Biochemist: The starting design is a 93-residue minibinder against a serine hydrolase family protein from Campylobacterota. How does it sit?

Starting design: PSEEERERKMAAARDIIEFLEGIIEKHEARIEALEERLEEDGPDEEVEDEVRRLRGKVKAARSIISFLERFIDEGGDSDIDMAEELSYAKLLQ

Target: MKKVLIVHGWGGSDYPHWQSWLAGEIAKDYGCVYFLKFSDVDNPTKATWSKELLNAMDDFNPDIVICHSVANTLWFHLANEQKLKKVQKLFLVAPPSMDTHIKELNEFFPCKSPTELYAQDAILVGSSNDPYMDESELLRLQAELGIEMKLLQNAGHINADSNFGKWEWLLSEVKISYKI

This is the structural model for those sequences.
């Protein structure tokens, strides 16, 4: 049974966010899931979130990691700092612009795309109208990472506000990975 | 944008698509050769990693092609910087 780590972004991913729903569905299937809850979700610091993610990685030793929003940015920083262990599958969902200008997130930006993702396989999942990341920059990020991308049309920031509570496609993709 | 500007951008988009199609062809040929090595010599983590890396580049190249094809199909009306798109395409060589 593969181990699934779910990593939320700014403000958390409580119900009805798809990350909360996904954690529930994996648990119902007797899957091995860790829904990491960071400290101080509305006023994150890079140092604290880095420590908490690295501790979760060490304690849980996940095979599959699923990042939403600024959690992608955190993963990229830790990859650039060479602090990560290679996982089997990485889902990079709705990364914000690598030069985002939001006061509460200023410690996370700017960010450079890493040359090593620490994942055997990875997929970028983006939205054509994400208010935090335009499509052209998303294509640049995809090219810099050299990975597959699933581009959703008009999915906003792929969060509860854009009606991403239940997300059967992602559950199916994750089940393929963890049912071995 | 003027009709002349739209036509210049669409011509540039077609040139970038052709460039990416060449990249895809090159990488797919290399993937085929590496997969033959795996079949003949058995599992090899370095060869398997290179195949995955090249497949990622092929998929990224196809994403840019799809984006540019949509731009052309829509008559070149979008405000797209073709120099930037070319720079992204060059990352995939």
């Amino acid at each position: 049974m593969k181990k699934v780590l779910i990593v939320h972004g700014w403000g958390g991913s409580d119900y009805p966010h798809w990350q909360s729903w996904l954690a529930g569905e994996i648990a119902k299937d007797y899957g091995c899931v860790y829904f990491l809850k960071f400290s101080d979700v509305d006023n994150p610091t890079k140092a604290t979130w880095s420590k908490e993610l690295l501790n979760a990685m060490d304690d849980f030793n996940p095979d599959i990691v699923i990042c939403h929003s600024v959690a992608n940015t955190l993963w990229f920083h830790l990859a650039n700092e060479q602090k990560l262990k290679k996982v089997q599958k990485l889902f990079l969902v709705a990364p914000p612009s690598m030069d985002t200008h939001i006061k509460e997130l200023n410690e996370f930006f700017p960010c450079k795309s890493p040359t090593e993702l620490y994942a055997q396989d990875a997929i970028l999942v983006g939205s054509s109208n994400d208010p935090y990341m335009d499509e052209s920059e998303l294509l640049r990020l995809q090219a810099e990472l050299g990975i597959e991308m699933k581009l959703l049309q008009n999915a906003g920031h792929i969060n509860a506000d854009s009606n991403f509570g239940k997300w059967e496609w992602l559950l199916s993709e994750v089940k393929i990975s963890y049912k071995i | 944008p003027s009709e002349e500007e739209r036509e210049r951008k669409m011509a540039a988009a077609r040139d970038i698509i052709e460039f990416l199609e060449g990249i895809i062809e090159k990488h797919e040929a290399r993937i085929e050769a590496l997969e033959e090595r795996l079949e003949e010599d058995g599992p090899d983590e370095e060869v398997e990693d290179e195949v995955r890396r090249l497949r990622g580049k092929v998929k990224a190249a196809r994403s840019i092609i799809s984006f540019l094809e949509r731009f052309i199909d829509e008559g070149g009306d979008s405000d797209i910087d073709m120099a930037e798109e070319l720079s992204y395409a060059k990352l995939l060589q």

Structural biologist: On binder helix 2, Arg52 rests against target Gln120, Lys59 pairs with target Glu148, and Ala60 and Ser63 meet target Gln142. Phe67 covers target Glu135 and Leu139, and Arg70 pairs with that glutamate. Helix 3 lies along the target helix from Ser136 to Glu144. These structures are computer models, and every effect on binding is predicted from them rather than measured.

Biochemist: What do A60D and L92K do together?

Structural biologist: The mutant ranks far below the start and has no reliable pose. Binder Ala60 and Leu92, on helix 3, originally pack against target Gln142 and Ala143. Burying charges there may be costly, though neither mutation is isolated.

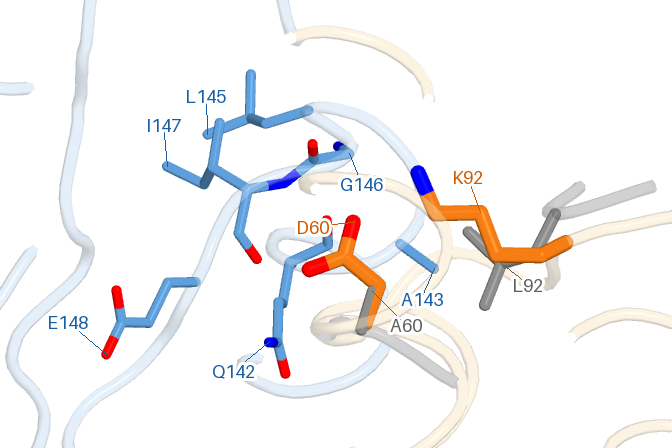
A60D and L92K are laid onto the starting pose near target Gln142 and Ala143, with old side chains gray, new ones orange and target residues blue. In every panel, a dashed line is a polar contact in that particular model; the text goes by what most predictions agree on, which may be fewer bonds.

Biochemist: And R52E with F67Y?

Structural biologist: The predicted effect is strongly negative, and the binder's placement becomes uncertain. One mutation reverses the charge beside target Gln120, while the other adds a hydroxyl to the ring on target Glu135 and Leu139. Either could be responsible.

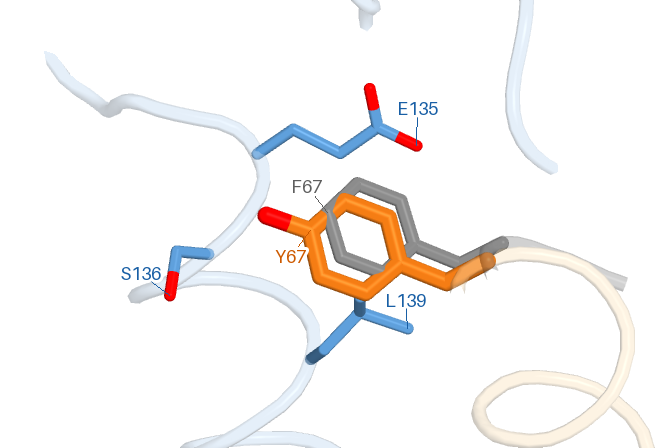
F67Y is shown with target Glu135, Ser136 and Leu139.

Biochemist: How about A60L with I64V?

Structural biologist: It ranks much lower, without a dependable pose. Leucine may crowd target Gln142 where alanine fits, and shortening Ile64 on binder helix 2 may remove its slight contact with target Leu139.

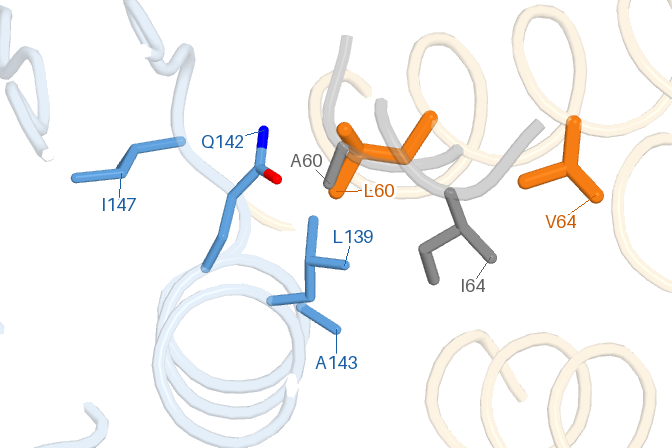
A60L and I64V appear beside target Leu139 and Gln142.

Biochemist: What about Y88Q?

Structural biologist: It is expected to reduce affinity sharply. Tyr88, on binder helix 3, lies against target Arg140. The mutant has no trustworthy pose, but glutamine plausibly lacks the broad face an aromatic ring offers arginine.

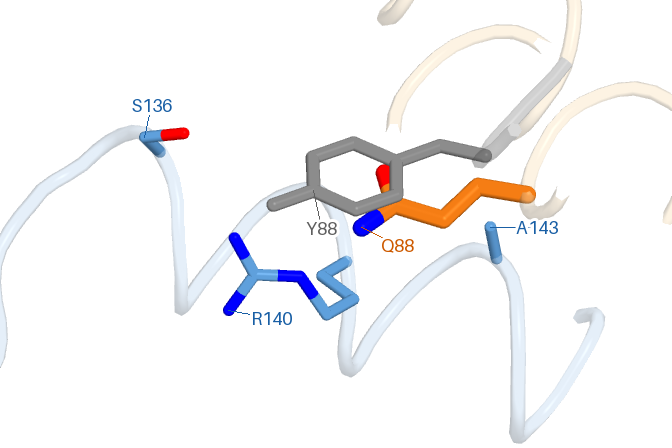
Y88Q is shown near target Ser136, Arg140 and Ala143.

Biochemist: And R52L?

Structural biologist: That ranks far lower, so the start remains the current lead. No clear binding arrangement emerges. Leucine may lack the reach and polar tip that suit binder Arg52 to target Gln120.

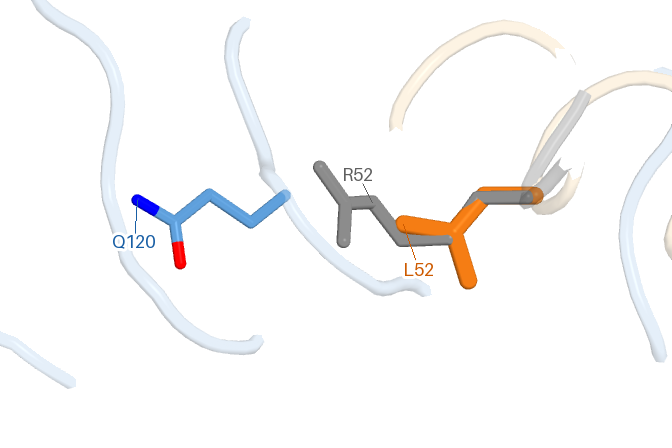
R52L appears beside target Gln120.

Biochemist: What does K59A do?

Structural biologist: It is expected to enhance affinity greatly, and the mutant becomes the current lead. Binder Lys59 packs against target Glu148 and forms a salt bridge with it, whereas alanine keeps only the packing. Perhaps the bridge does not repay the cost of immobilizing lysine and stripping away its water. Alanine also favors a helix.

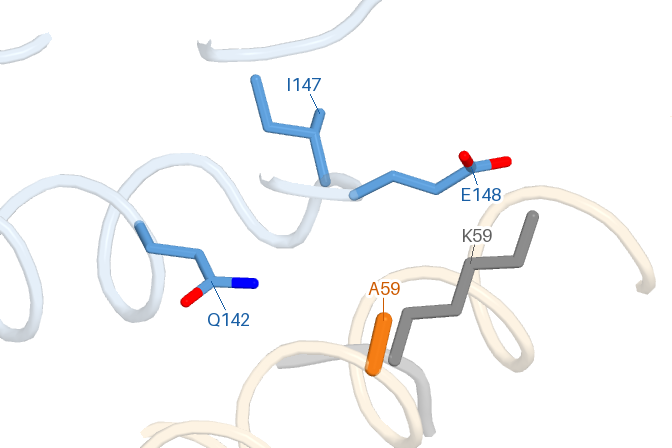
K59A is shown with target Gln142, Ile147 and Glu148.

Biochemist: With Ala59 in place, what about G56W?

Structural biologist: The mutant ranks far below the current lead and cannot be placed reliably. Gly56, on binder helix 2, grazes the target loop from Gly146 to Glu148, probably leaving too little room for tryptophan.

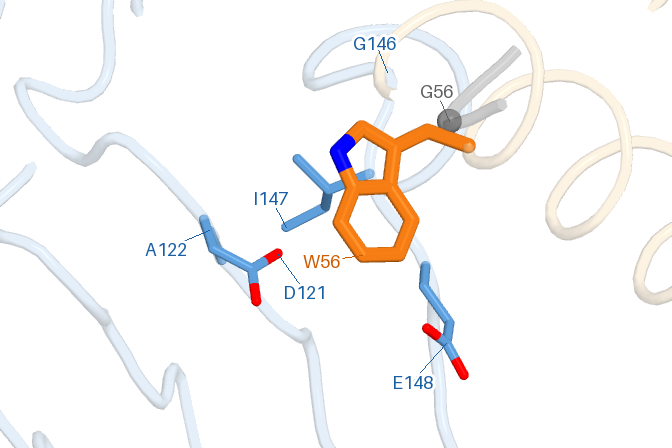
G56W appears near target Asp121, Gly146, Ile147 and Glu148.

Biochemist: And R52T with R70H?

Structural biologist: Their predicted effect is strongly negative. In the current lead, binder Arg52 packs against target Gln120 and hydrogen-bonds to its backbone, but threonine hardly reaches it. Binder His70 loses arginine's salt bridge to target Glu135. Both replacements look too short, though their shares cannot be separated.

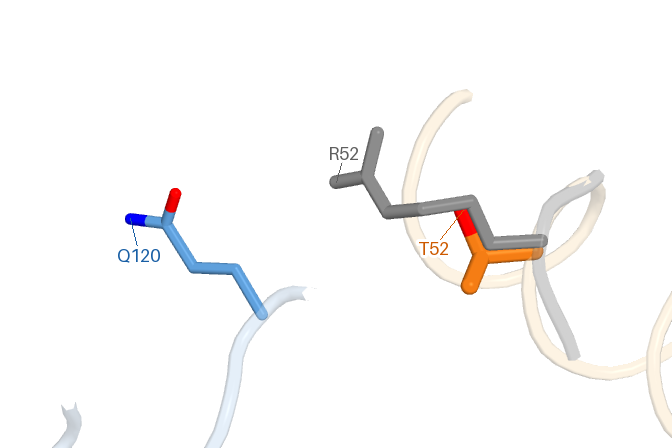
R52T is shown beside target Gln120.

Biochemist: How does Y88Q fare on this background?

Structural biologist: Again it ranks much lower. Binder Gln88 still lies against target Arg140, and binder Glu84 gains a salt bridge to that arginine. Apparently neither makes up for the aromatic ring.

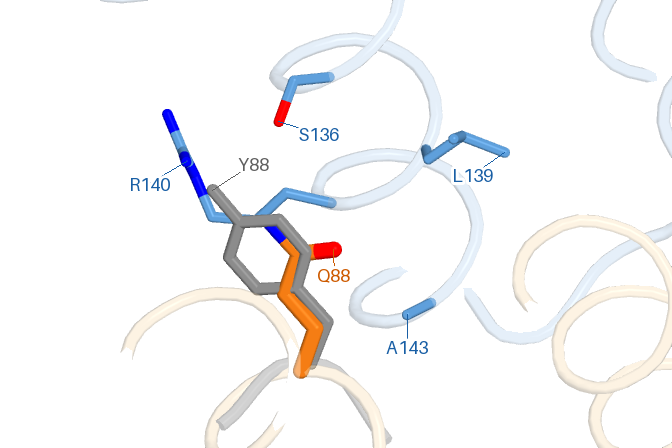
Y88Q appears with target Ser136, Leu139, Arg140 and Ala143.

Biochemist: What about I31V?

Structural biologist: The ranking is essentially unchanged, so the mutation is not kept. Neither side chain at this helix 1 position makes steady contact with the target. Binder Arg52 loses its packing against target Gln120, at no evident cost.

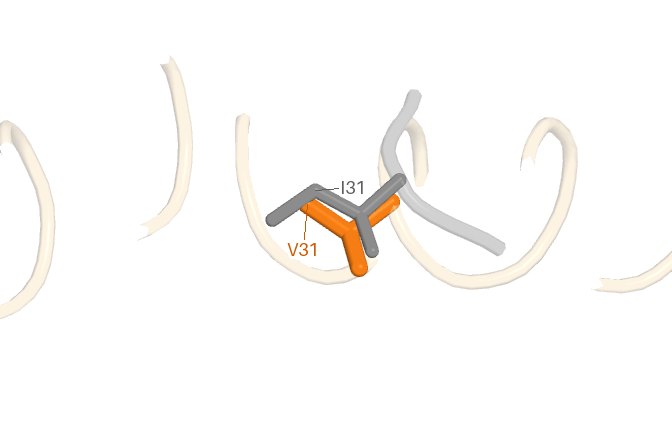
I31V is shown with no target residue close enough to draw.

Biochemist: And R70F?

Structural biologist: Predicted affinity falls steeply. The salt bridge from binder Arg70 to target Glu135 disappears, and phenylalanine finds no lasting contact in its place. That suggests this charge pair matters.

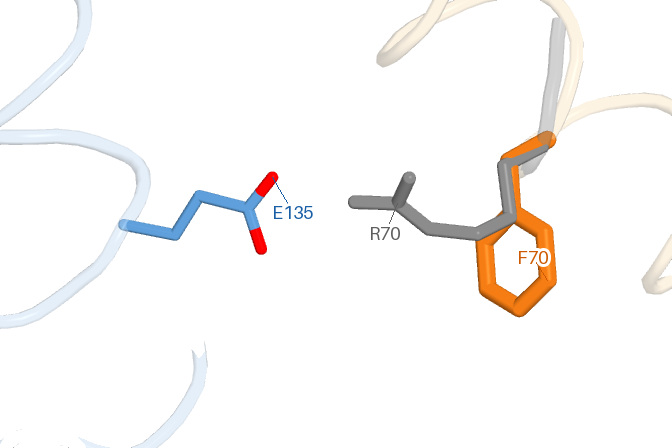
R70F appears near target Glu135.

Biochemist: What does R52E do by itself?

Structural biologist: It ranks far lower. The binder loses its hydrogen bond and packing with target Gln120, and the new carboxylate sits near target Asp121, where the two negative charges probably repel.

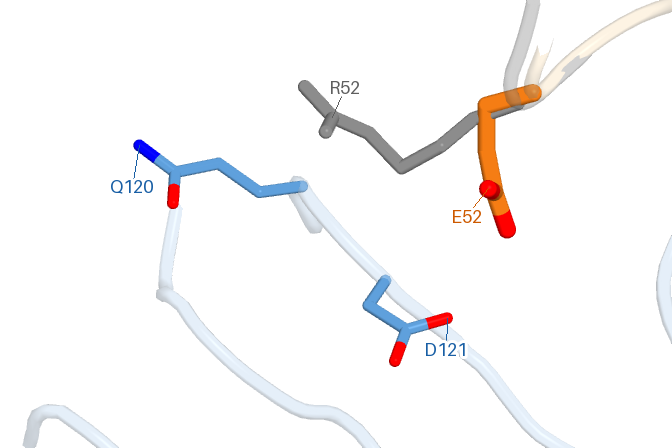
R52E is shown with target Gln120 and Asp121.

Biochemist: How about D49E with G56T?

Structural biologist: The pair is expected to reduce affinity greatly, and its pose is unresolved. Asp49, on binder helix 2, only brushes target Lys86. Branched threonine may crowd the target's Gly146 loop where glycine fits, but D49E could also contribute.

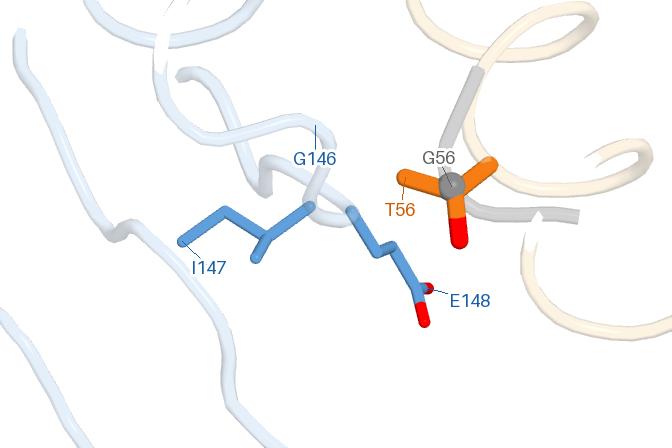
G56T appears beside target Gly146, Ile147 and Glu148.

Biochemist: And A12Q with I31V?

Structural biologist: This mutant ranks higher, and both mutations carry into the current lead. Neither helix 1 position holds a target contact before or after, and binder Arg52 loses its hydrogen bond to target Gln120, so the contacts do not explain the gain. Since I31V alone is neutral, it may come from A12Q or from the combination.

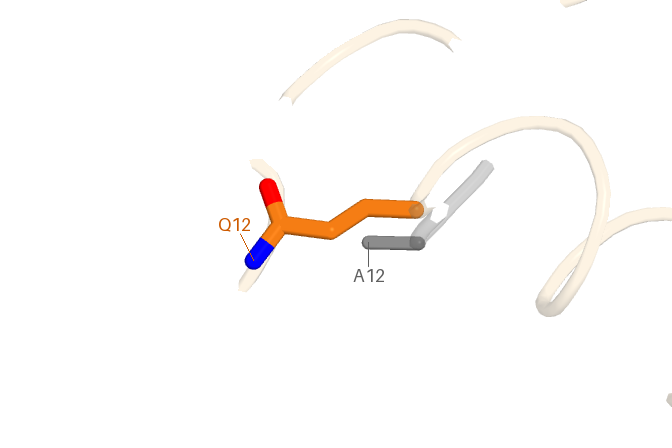
A12Q is shown with no target residue within drawing range.

Biochemist: What does E85M do?

Structural biologist: The predicted effect is positive, making this mutant the current lead. Glu85, on binder helix 3, hydrogen-bonds to target Ser136, while methionine packs against it. Binder Arg52 also regains its bond to the target backbone. A flexible, uncharged side chain may be easier to bury here than a carboxylate.

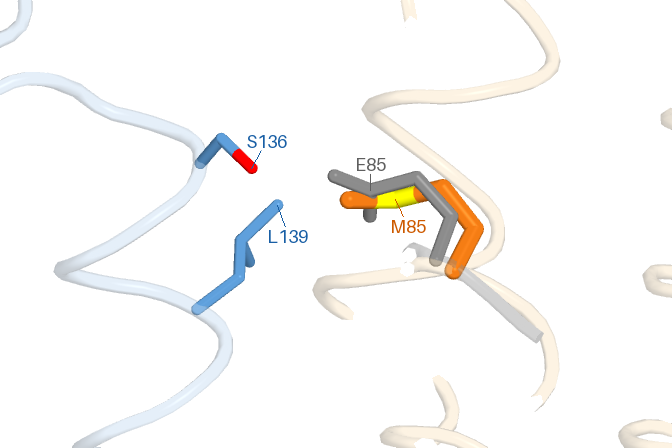
E85M appears with target Ser136 and Leu139.

Biochemist: And G56R?

Structural biologist: It ranks much lower. Where glycine skims target Gly146 and Ile147, binder Arg56 packs against both, forms a salt bridge with target Asp121 and hydrogen-bonds to the backbone of target Gln120. But binder Arg52 loses its own bond and packing there. As with tryptophan and threonine, added bulk may disturb the fit, here despite new contacts.

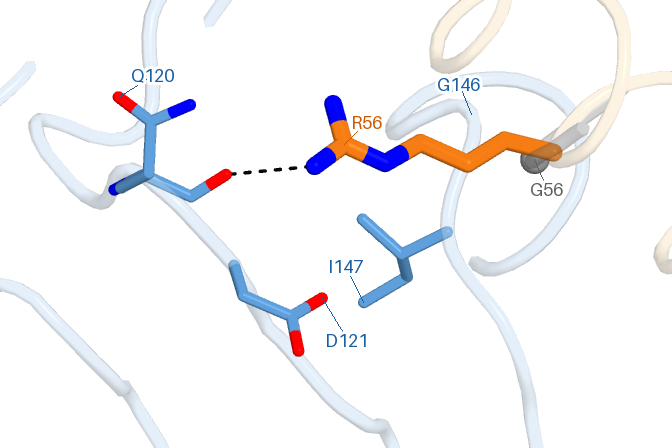
G56R is shown with target Gln120, Asp121, Gly146 and Ile147.

Biochemist: Which design ranks highest overall?

Structural biologist: The one carrying A12Q, I31V, K59A and E85M. It ranks far above the start, and its interface is predicted with confidence.

Its sequence is: PSEEERERKMAQARDIIEFLEGIIEKHEARVEALEERLEEDGPDEEVEDEVRRLRGKVAAARSIISFLERFIDEGGDSDIDMAEMLSYAKLLQ

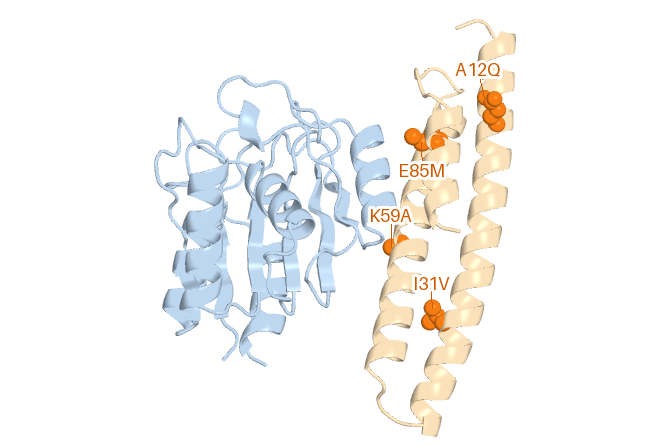
The whole final complex shows the target in pale blue and the binder in pale orange, with side chains that differ from the start as orange spheres.

Biochemist: So what does this target want from a binder?

Structural biologist: The predictions favor arginine at binder position 52 to reach target Gln120, arginine at 70 to pair with target Glu135, and tyrosine's ring at 88 against target Arg140. They favor small binder residues, Gly56 and Ala59, facing the target loop from Gly146 to Glu148, and methionine over glutamate at 85 against target Ser136.

Binder Ala60 and the hydrogen-bonding Ser63 meet target Gln142, while binder Phe67, Leu91 and Leu92 supply nonpolar packing along the same target helix, though none of these is varied alone. The predictions argue against bulk at binder position 56, negative charge near target Asp121, and replacing either arginine or the tyrosine. More tentatively, they disfavor enlarging binder Ala60 or making those nonpolar contacts more polar.